# Side-chain replacements in an antibody Fv against thioredoxin

The target is thioredoxin from Fusicatenibacter: MVEKILDTEIEEKVLKADHPVILDFWNQGCGPCQALGPVLEELSEEEKDIKFYSIRIDEGKEAVKRFRVMAAPTLLFIKGGTVKKKTIGFRSKESIAAVIEEQLRA

The starting Fv, with VH and VL each numbered sequentially: VH: EVQLQQSGAELVRPGASVKLSCTASGFTITDYYIHWVKQRPEQGLEWIGRIDPGLDDTRYAPKFQDKATITADTSSNTAYLQLSSLTSEDTAVYYCTRDNEGTVIGMGYWGQGTTLTVSS VL: DIQMTQTTSSLSASLGDRVTISCRASQDIEGNLNWYQQKPDGTVKLLIYYASYLQSGVPSRFSGSGSGTDYSLTISNLEQEDIATYFCQQYDGDSSTFGGGTKLEIK

In silico complex, binder last:
Amino acid sequence: MVEKILDTEIEEKVLKADHPVILDFWNQGCGPCQALGPVLEELSEEEKDIKFYSIRIDEGKEAVKRFRVMAAPTLLFIKGGTVKKKTIGFRSKESIAAVIEEQLRA
Amino acid sequence: EVQLQQSGAELVRPGASVKLSCTASGFTITDYYIHWVKQRPEQGLEWIGRIDPGLDDTRYAPKFQDKATITADTSSNTAYLQLSSLTSEDTAVYYCTRDNEGTVIGMGYWGQGTTLTVSS
Amino acid sequence: DIQMTQTTSSLSASLGDRVTISCRASQDIEGNLNWYQQKPDGTVKLLIYYASYLQSGVPSRFSGSGSGTDYSLTISNLEQEDIATYFCQQYDGDSSTFGGGTKLEIK
Repeated sequence: MVEKILDTEIEEKVLKADHPVILDFWNQGCGPCQALGPVLEELSEEEKDIKFYSIRIDEGKEAVKRFRVMAAPTLLFIKGGTVKKKTIGFRSKESIAAVIEEQLRA
Repeated sequence: EVQLQQSGAELVRPGASVKLSCTASGFTITDYYIHWVKQRPEQGLEWIGRIDPGLDDTRYAPKFQDKATITADTSSNTAYLQLSSLTSEDTAVYYCTRDNEGTVIGMGYWGQGTTLTVSS
Repeated sequence: DIQMTQTTSSLSASLGDRVTISCRASQDIEGNLNWYQQKPDGTVKLLIYYASYLQSGVPSRFSGSGSGTDYSLTISNLEQEDIATYFCQQYDGDSSTFGGGTKLEIK
């Protein structure tokens, strides 16, 4: 399940987490964001040691500024409080899984 | 109103360097990627590179890695493209662009272009 | 590096026609493809993003399609104002590549 979080939750749930995090920045009315949503939900059920969060860009301005999110959708792949990879635009399930193996499992 | 105002036309000699400017109004450049695009006469568009002005972080197309330097001055809200060791192949129109708002992936705002002529 | 190919460099059509402009990527780009219009005066506009989504303010006679490596832009009911060169672009995170362009002329 991809959990919606707020700006105030970033420090505890993302930066101080002992597990990998994938953070989805999205916006209403964004076609590629809507295509990405189901892909992330499916991955969240398969990758049980990874926490999947979402932040709506217009509701997460502090997180947008902190992570320098400049487009939607943006995925952040975070491990140990450090952003390991940032992707922009739609990515297939296979493409995201490859980033997980390369950046979050190594 | 979002605008990207580019510096005027340049006529330069081979071997020289030139620095083109792109001044933003209606937004703060540290909030967006700024790209540079080259177009030779009667040719297509070529992406040169982009800068994240807030981090002074740049990326370049391989073809331009040793030709172009992209910088920004956040206090003047201006991005720059410097081209070195100019040849006739550098004669072109150069555009600066900004990414669209956070709902669209694409270059939604374009400057008017700067014509660079390298004497042949 | 991803290469974008528009094999048709110029195209002539009549007012009211339906035209299709093709673009091919050297590898699967997963729909991360944009289309741009450049008017004869040099003005460039974003038309289509993410292969098929219409940019705000662009007439609905423009549409995009495709997946994987093969994409196309379709202009239905061609109008005089559609005289332009059309470029595809792949956008891969922090980098980008444009196609060579297709110049559209009205007979």

Nothing here is measured experimentally; both the structures and the effects on binding are computed predictions.

## VL E30D/N32D

Swapping in VL E30D/N32D is predicted to leave the Fv a much weaker binder. In the starting design, VL Glu30 hydrogen-bonds to target Ser92, and VL Asn32 to the backbone of target Phe90. The mutant has no reliable bound model. Shortening one side chain and removing the other's amide donor could disrupt both bonds, though the effects cannot be separated. The starting design remains the current lead.

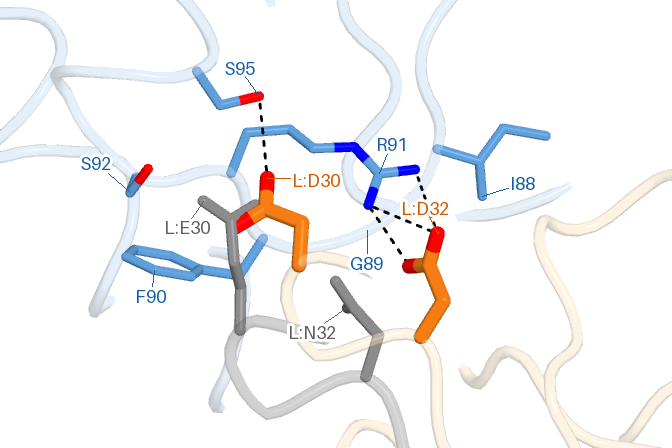
VL E30D/N32D, with old side chains in gray, new ones in orange, and target residues, including Phe90 and Ser92, in blue. Only one of the repeated predictions is pictured each time, with dashes for its possible hydrogen bonds; the description keeps to bonds found in a majority of the models.

## VL Y53G

Against the current lead, the VL Y53G mutant wins on predicted affinity by a wide margin. VL Tyr53 rests against target Gly31, whereas glycine makes no lasting contact, and the Fv shifts. VH Asp31 takes over from VH Asp52 in a salt bridge to target Arg68, which loses its bond to the VH Thr30 backbone. VH Asp31 and Tyr32 replace VH Tyr33 against target Met70. The benefit probably comes from this repositioning. The mutant becomes the current lead.

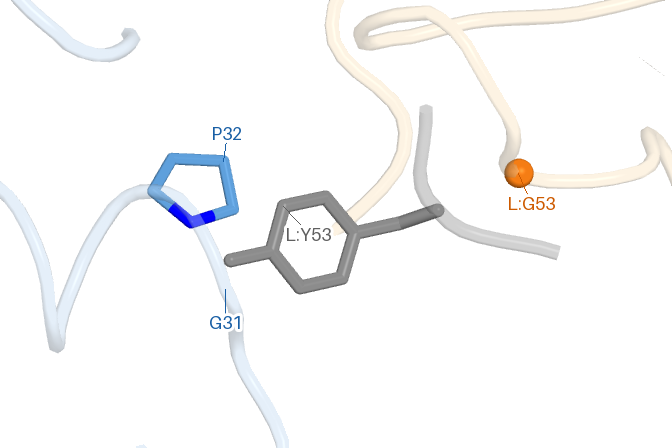
VL Y53G beside target Gly31 and Pro32.

## VH D31Q/G54R and VL N32L/D94E

The modelled interaction made by VH D31Q/G54R with VL N32L/D94E loses much of the current lead's strength, and the Fv cannot be placed reliably. VH Gln31 lacks the charge that pairs with target Arg68, and the VL Leu32 side chain cannot hydrogen-bond to target Phe90. VL Asp94, salt-bridged to target Arg91, is lengthened, while contact-free VH Gly54 gains bulk and charge. Any of these could contribute.

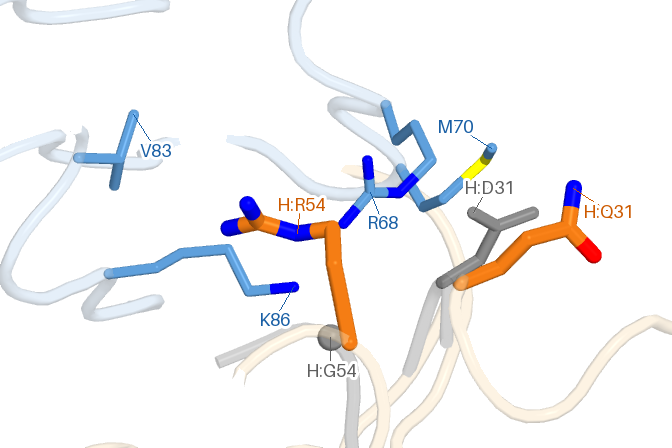
VH D31Q/G54R laid onto the current lead's pose, near target Arg68, Met70, Val83 and Lys86.

## VH Y33F/R50K/D52N and VL D92R

In the predictions, VH Y33F/R50K/D52N with VL D92R appears to impair binding severely. The Fv shifts, and target Lys86 loses its backbone hydrogen bond to VH Tyr33 and its salt bridge to VH Asp52. VH Phe33 lies against target Met70, and VH Lys50, unlike the arginine, is clear of target Lys85. VL Arg92 hydrogen-bonds to target Arg91 and Ser95, but turns a salt bridge with that arginine into a meeting of like charges. The lost charge pairs plausibly outweigh the new contacts.

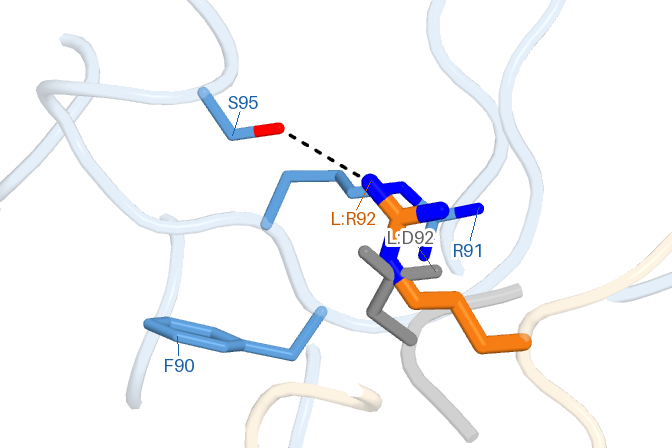
VL D92R with target Phe90, Arg91 and Ser95.

## VL D92E

Swapping in VL D92E alone is expected to make the Fv a far weaker binder. VL Asp92 forms a salt bridge with target Arg91, while glutamate merely leans against it. VH Leu55 also loses contact with target Val83. The charge is unchanged, so the extra methylene probably misplaces the carboxylate.

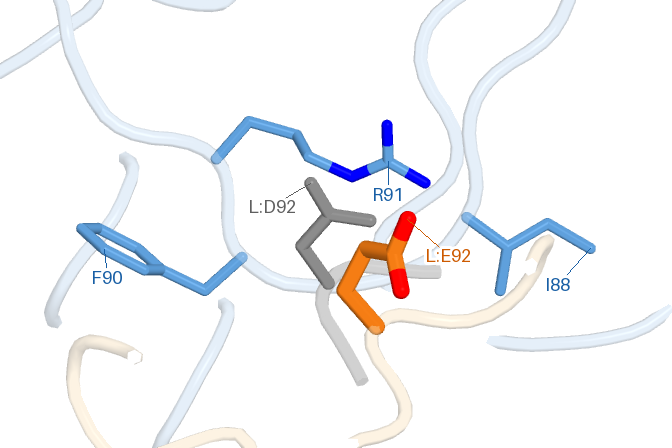
VL D92E with target Ile88, Phe90 and Arg91.

## VH V104I

Against the current lead, the VH V104I mutant loses on computed affinity. Neither valine nor isoleucine at this CDR-H3 position keeps a steady hold on the target, so the contacts do not explain the loss.

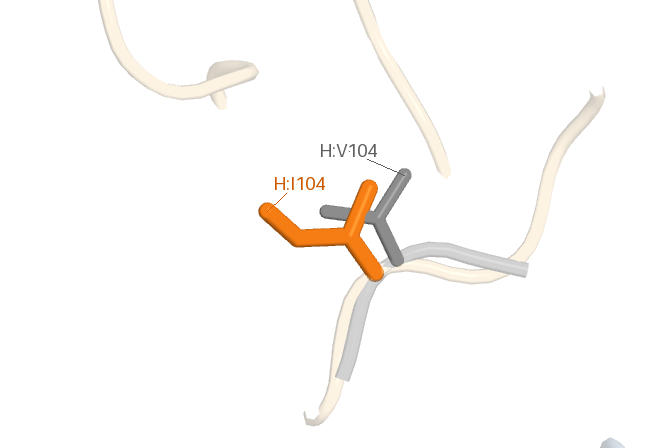
VH V104I, with no target residue near enough to draw.

## VH Y33D

The interaction made by the VH Y33D mutant is predicted to lose considerable strength. In the current lead, this CDR-H1 tyrosine hydrogen-bonds to the backbone of target Lys86 and covers target Ile88. No dependable pose emerges with aspartate, which is probably too short for the bond and too polar for the hydrophobic neighbor.

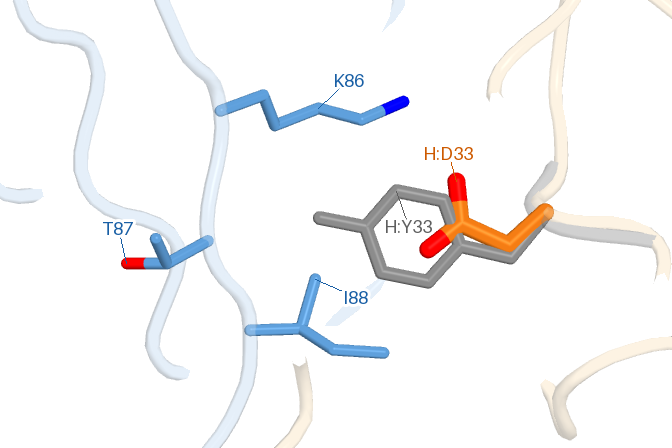
VH Y33D laid onto the current lead's pose, beside target Lys86, Thr87 and Ile88.

## VH G102K/V104I

VH G102K/V104I appears to impair modelled binding greatly. VH Gly102 makes backbone-to-backbone hydrogen bonds with target Met70 and Ala72, and lysine keeps only the latter. VH Asp31 also leaves target Met70, and VH Thr103 leaves target Cys30. VH Ile104 again has no steady partner. Since V104I alone costs less, the lysine probably adds to the damage.

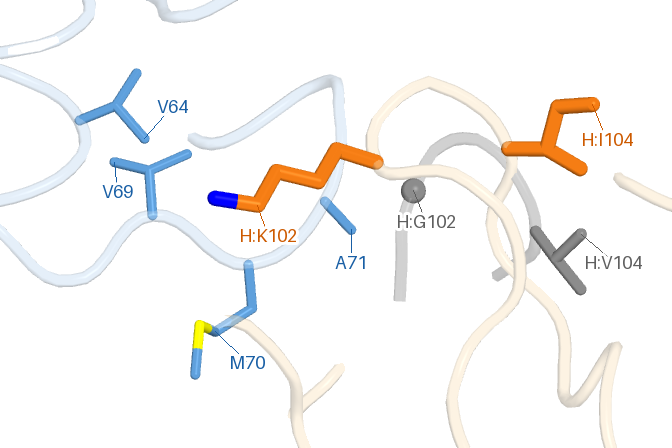
VH G102K/V104I with target Val64, Val69, Met70 and Ala71.

## VH G102K

Swapping in VH G102K by itself is predicted to leave a much weaker binder. The lysine keeps the backbone bond to target Ala72, lies along target Met70 and hydrogen-bonds to the backbone of target Val69. However, the backbone bond to target Met70 disappears, as do the contacts of VH Asp31, Leu55 and Thr103 with target Met70, Lys85 and Cys30, respectively. In these surroundings, fitting in a long side chain seems to cost more than it returns.

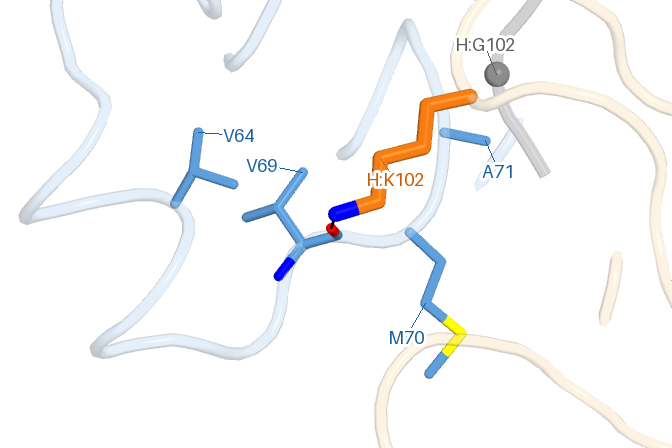
VH G102K with target Val64, Val69, Met70 and Ala71.

## VH D31Y and VL D94Q

Against the current lead, the mutant combining VH D31Y and VL D94Q loses heavily on predicted affinity. Each replacement removes an acid from a salt bridge, VH Asp31 with target Arg68 and VL Asp94 with target Arg91. The mutant's placement is uncertain, but losing charge complementarity at both arginines is a reasonable explanation.

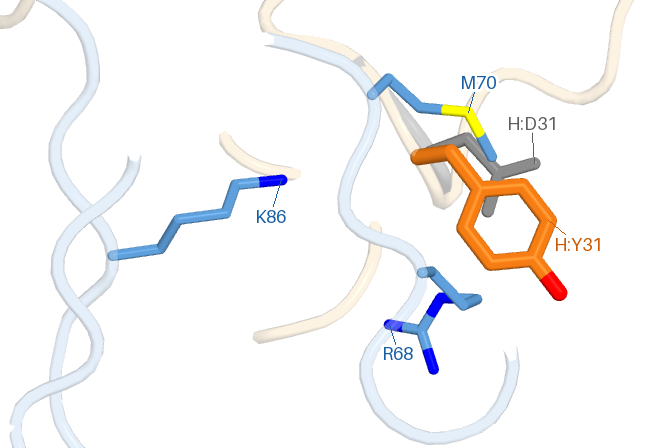
VH D31Y laid onto the current lead's pose, near target Arg68, Met70 and Lys86.

## VL Y50L/D94Y

The computed interaction made by VL Y50L/D94Y falls far below the current lead's in strength, with no convincing bound arrangement. Leucine replaces the VL Tyr50 ring that sits against target Gly31 and Pro32, and the acid at VL 94 is again taken from target Arg91. That salt bridge may matter, but neither mutant isolates it.

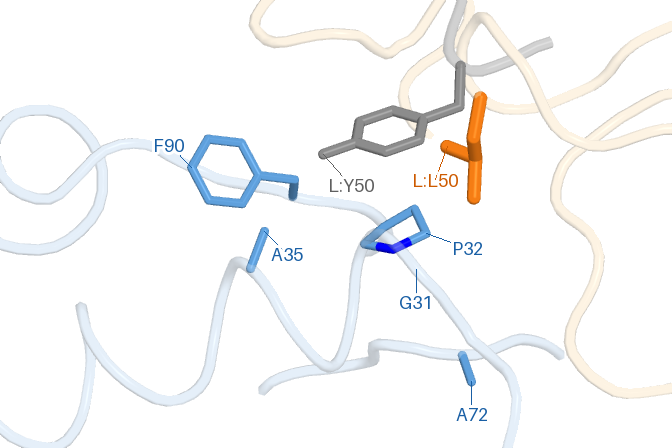
VL Y50L with target residues including Gly31, Pro32 and Phe90.

## VH G54L/G102K/I105P and VL Y50G

VH G54L/G102K/I105P with VL Y50G appears to improve predicted binding. VH Leu54 reaches target Arg68, which glycine does not, and VH Lys102 again engages target Val69, Met70 and Ala72. VH Pro105 gives up isoleucine's contact with target Gly89 and only grazes target Ala71 and Ala72, while VL Gly50 just brushes target Pro32.

The Fv moves. VH Asp31 and Tyr32 release target Met70, and the former loses its salt bridge to target Arg68. In exchange, the VH Thr30 backbone bonds to that arginine, and VH Tyr33 meets target Met70 and Lys86. A lysine that is harmful alone may be accommodated by this new pose, although no single replacement can be credited. All four carry forward into the current lead.

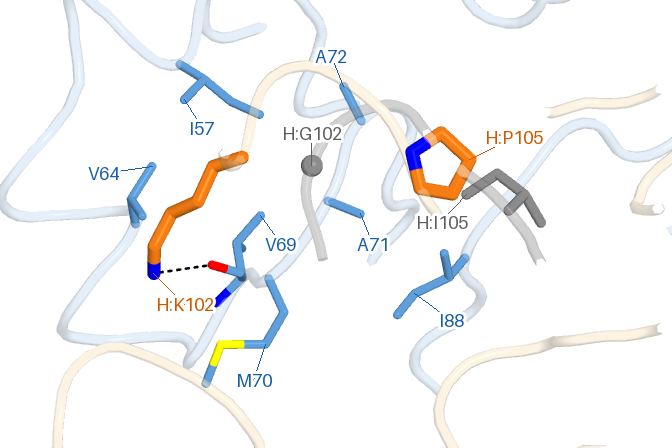
VH G102K/I105P with target residues including Val69, Met70, Ala71 and Ala72.

## VH V104H and VL G53Y

Swapping in VH V104H and VL G53Y is predicted to make the Fv a stronger binder. Unlike glycine, the restored VL Tyr53 covers target Gly31 and Pro32 and hydrogen-bonds to the former's backbone. VH His104, like valine, only skims the target. VH Lys102 trades its bond to target Ala72 for one to target Asn27 and contact with target Ile57, and VH Asp52 gains contact with target Met70.

Removing this tyrosine helps in the starting design, so its value probably depends on the pose and perhaps on the space opened at VL 50. The histidine's share is unknown. This mutant becomes the current lead.

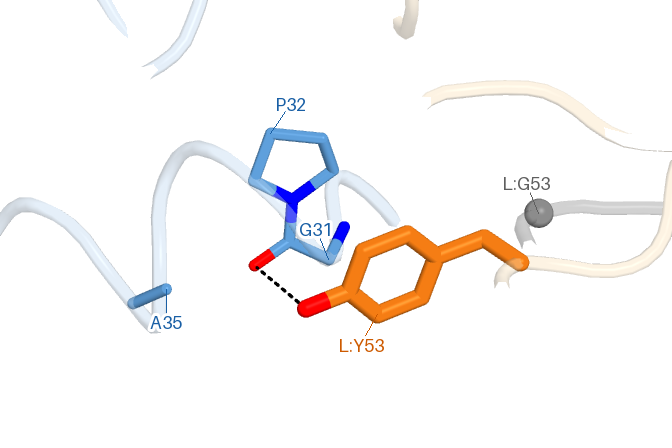
VL G53Y with target Gly31, Pro32 and Ala35.

## VH D52L and VL G50Y

Against the current lead, VH D52L with VL G50Y loses badly on modelled affinity and yields no trustworthy pose. Leucine cannot keep the salt bridge that VH Asp52 now makes with target Arg68. A ring at VL 50 might also crowd target Pro32, already covered by VL Tyr49 and Tyr53. Either could account for the loss.

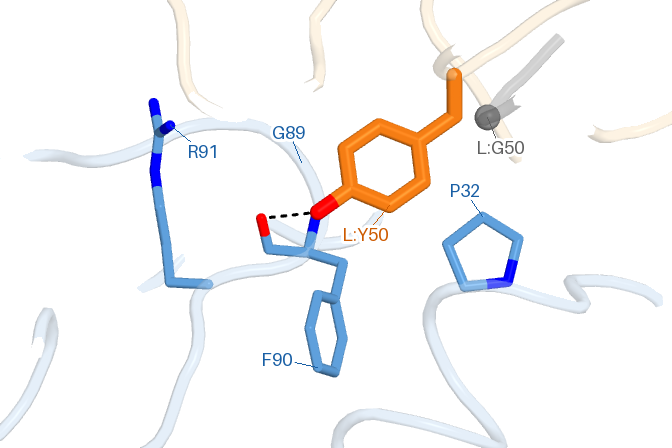
VL G50Y with target Pro32, Gly89, Phe90 and Arg91.

## VH L54V/P105I and VL Y49L/Y53R

The interaction made by VH L54V/P105I with VL Y49L/Y53R is expected to lose a great deal of strength. Both VL rings on target Pro32 are removed, VH Leu54 is shortened beside target Arg68, and CDR-H3 loses proline's backbone restraint. Lost aromatic packing is a plausible cause, but with four replacements and no reliable complex it remains a guess.

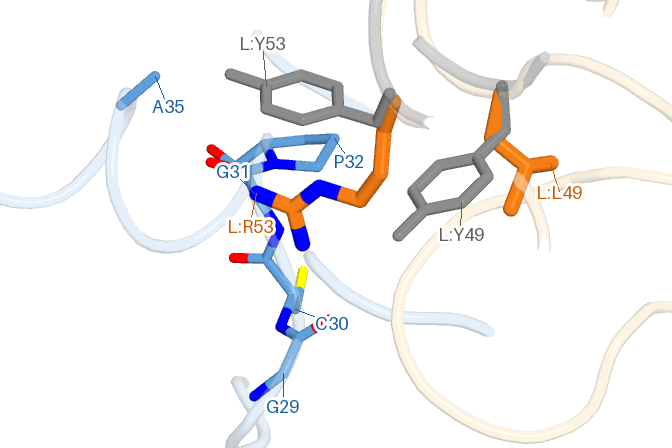
VL Y49L/Y53R laid onto the current lead's pose, near target Gly31, Pro32 and Ala35.

## VH L54K and VL N32D

VH L54K with VL N32D appears to impair computed binding sharply, leaving the pose unresolved. Lysine puts a positive charge where VH Leu54 rests on target Arg68. VL Asn32 touches target Gly89 and bonds to the backbone of target Phe90, a bond aspartate may be unable to make. Every mutant replacing this asparagine fares poorly, though always alongside other replacements.

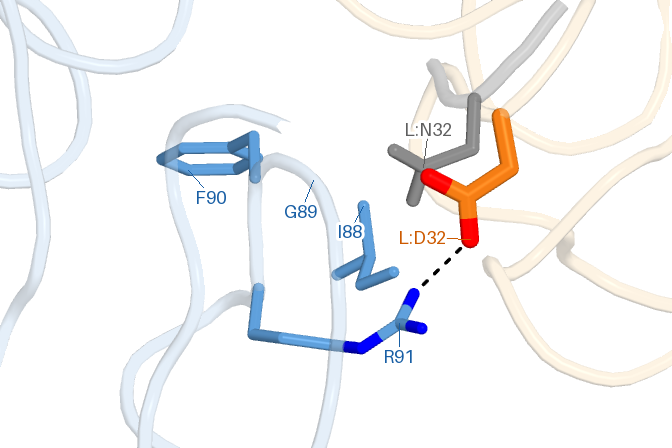
VL N32D with target Ile88, Gly89, Phe90 and Arg91.

## VH Y32K/Y33F and VL D92S/G93I

Swapping in VH Y32K/Y33F and VL D92S/G93I is predicted to leave a weaker binder. VH Phe33 preserves the ring contact with target Met70, while VH Lys32 and VL Ser92 stay as peripheral as the residues they replace. VL Ile93 adds packing against target Lys86 and Ile88, and VL Tyr91 also meets the latter. However, VH Asp52 leaves target Met70, and VH Lys102 loses its bonds to target Asn27 and Val69. Those distant losses may outweigh the local gain.

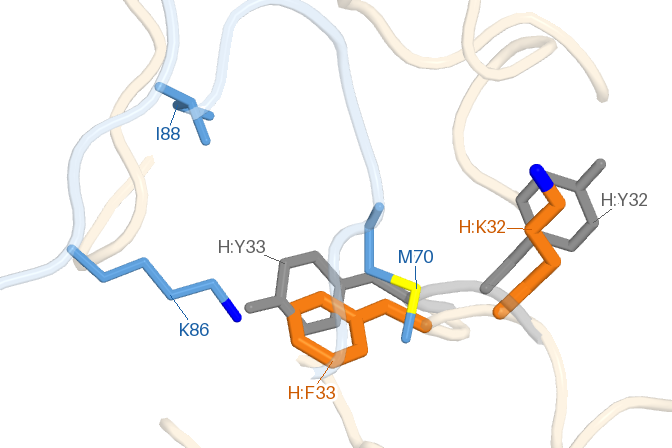
VH Y32K/Y33F with target Met70, Lys86 and Ile88.

## VL E30K

Against the current lead, the VL E30K mutant loses by a large margin on predicted affinity. VL Glu30 lies against target Arg91 and hydrogen-bonds to target Ser92 and Ser95. No credible pose is found with lysine, which cannot accept hydrogen bonds as a carboxylate does and would probably repel the arginine. The current lead is kept.

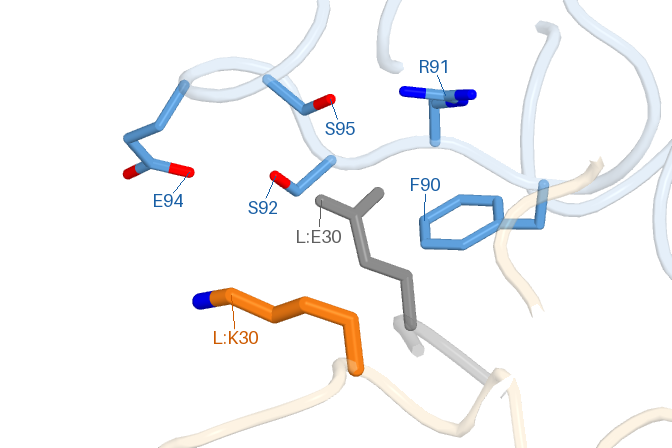
VL E30K with target residues including Arg91, Ser92 and Ser95.

## The resulting Fv: VH G54L/G102K/V104H/I105P and VL Y50G

The best design overall carries these five replacements, with VL Tyr53 removed and later restored. Its interface is modelled with confidence, and it is predicted to bind far better than the starting Fv.

Its sequence is: VH: EVQLQQSGAELVRPGASVKLSCTASGFTITDYYIHWVKQRPEQGLEWIGRIDPLLDDTRYAPKFQDKATITADTSSNTAYLQLSSLTSEDTAVYYCTRDNEKTHPGMGYWGQGTTLTVSS VL: DIQMTQTTSSLSASLGDRVTISCRASQDIEGNLNWYQQKPDGTVKLLIYGASYLQSGVPSRFSGSGSGTDYSLTISNLEQEDIATYFCQQYDGDSSTFGGGTKLEIK

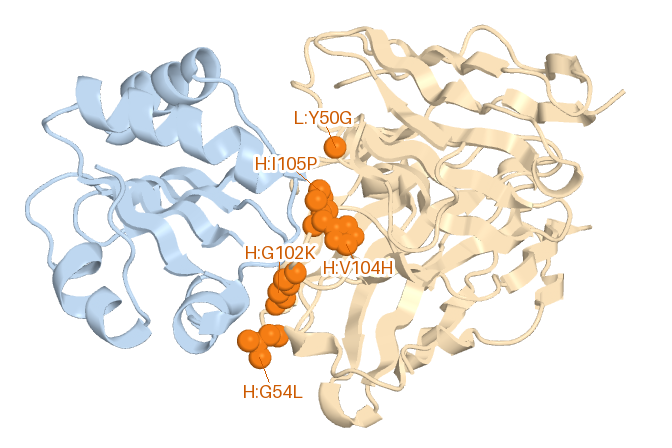
The whole final complex, with the target in pale blue, the Fv in pale orange and the side chains that differ from the start as orange spheres.

## What this thioredoxin wants from a binder

Around target Arg68 and Met70, the predictions favor an acid flanked by hydrophobic side chains. VH Asp52 supplies the salt bridge, VH Leu54 and Leu55 lie against the arginine, the VH Thr30 backbone bonds to it, and VH Tyr33 covers the methionine. VH Lys102 extends this patch to target Asn27, Ile57 and Val69, but is favored only with its accompanying replacements.

Along target Gly89 to Ser95, they favor well-matched polar groups: a glutamate at VL 30 for the serines and an asparagine at VL 32 for the backbone. At target Gly31 and Pro32, the preferred arrangement is aromatic rings at VL 49 and 53 with glycine at VL 50.

The predictions disfavor positive charges beside target Arg68 or Arg91, removal of salt-bridging acids, and aspartate in place of the ring at VH 33. Even conservative replacements such as VL D92E and VH V104I can cost predicted affinity. Because the Fv shifts on this surface, a replacement judged in one pose deserves another look when the pose changes.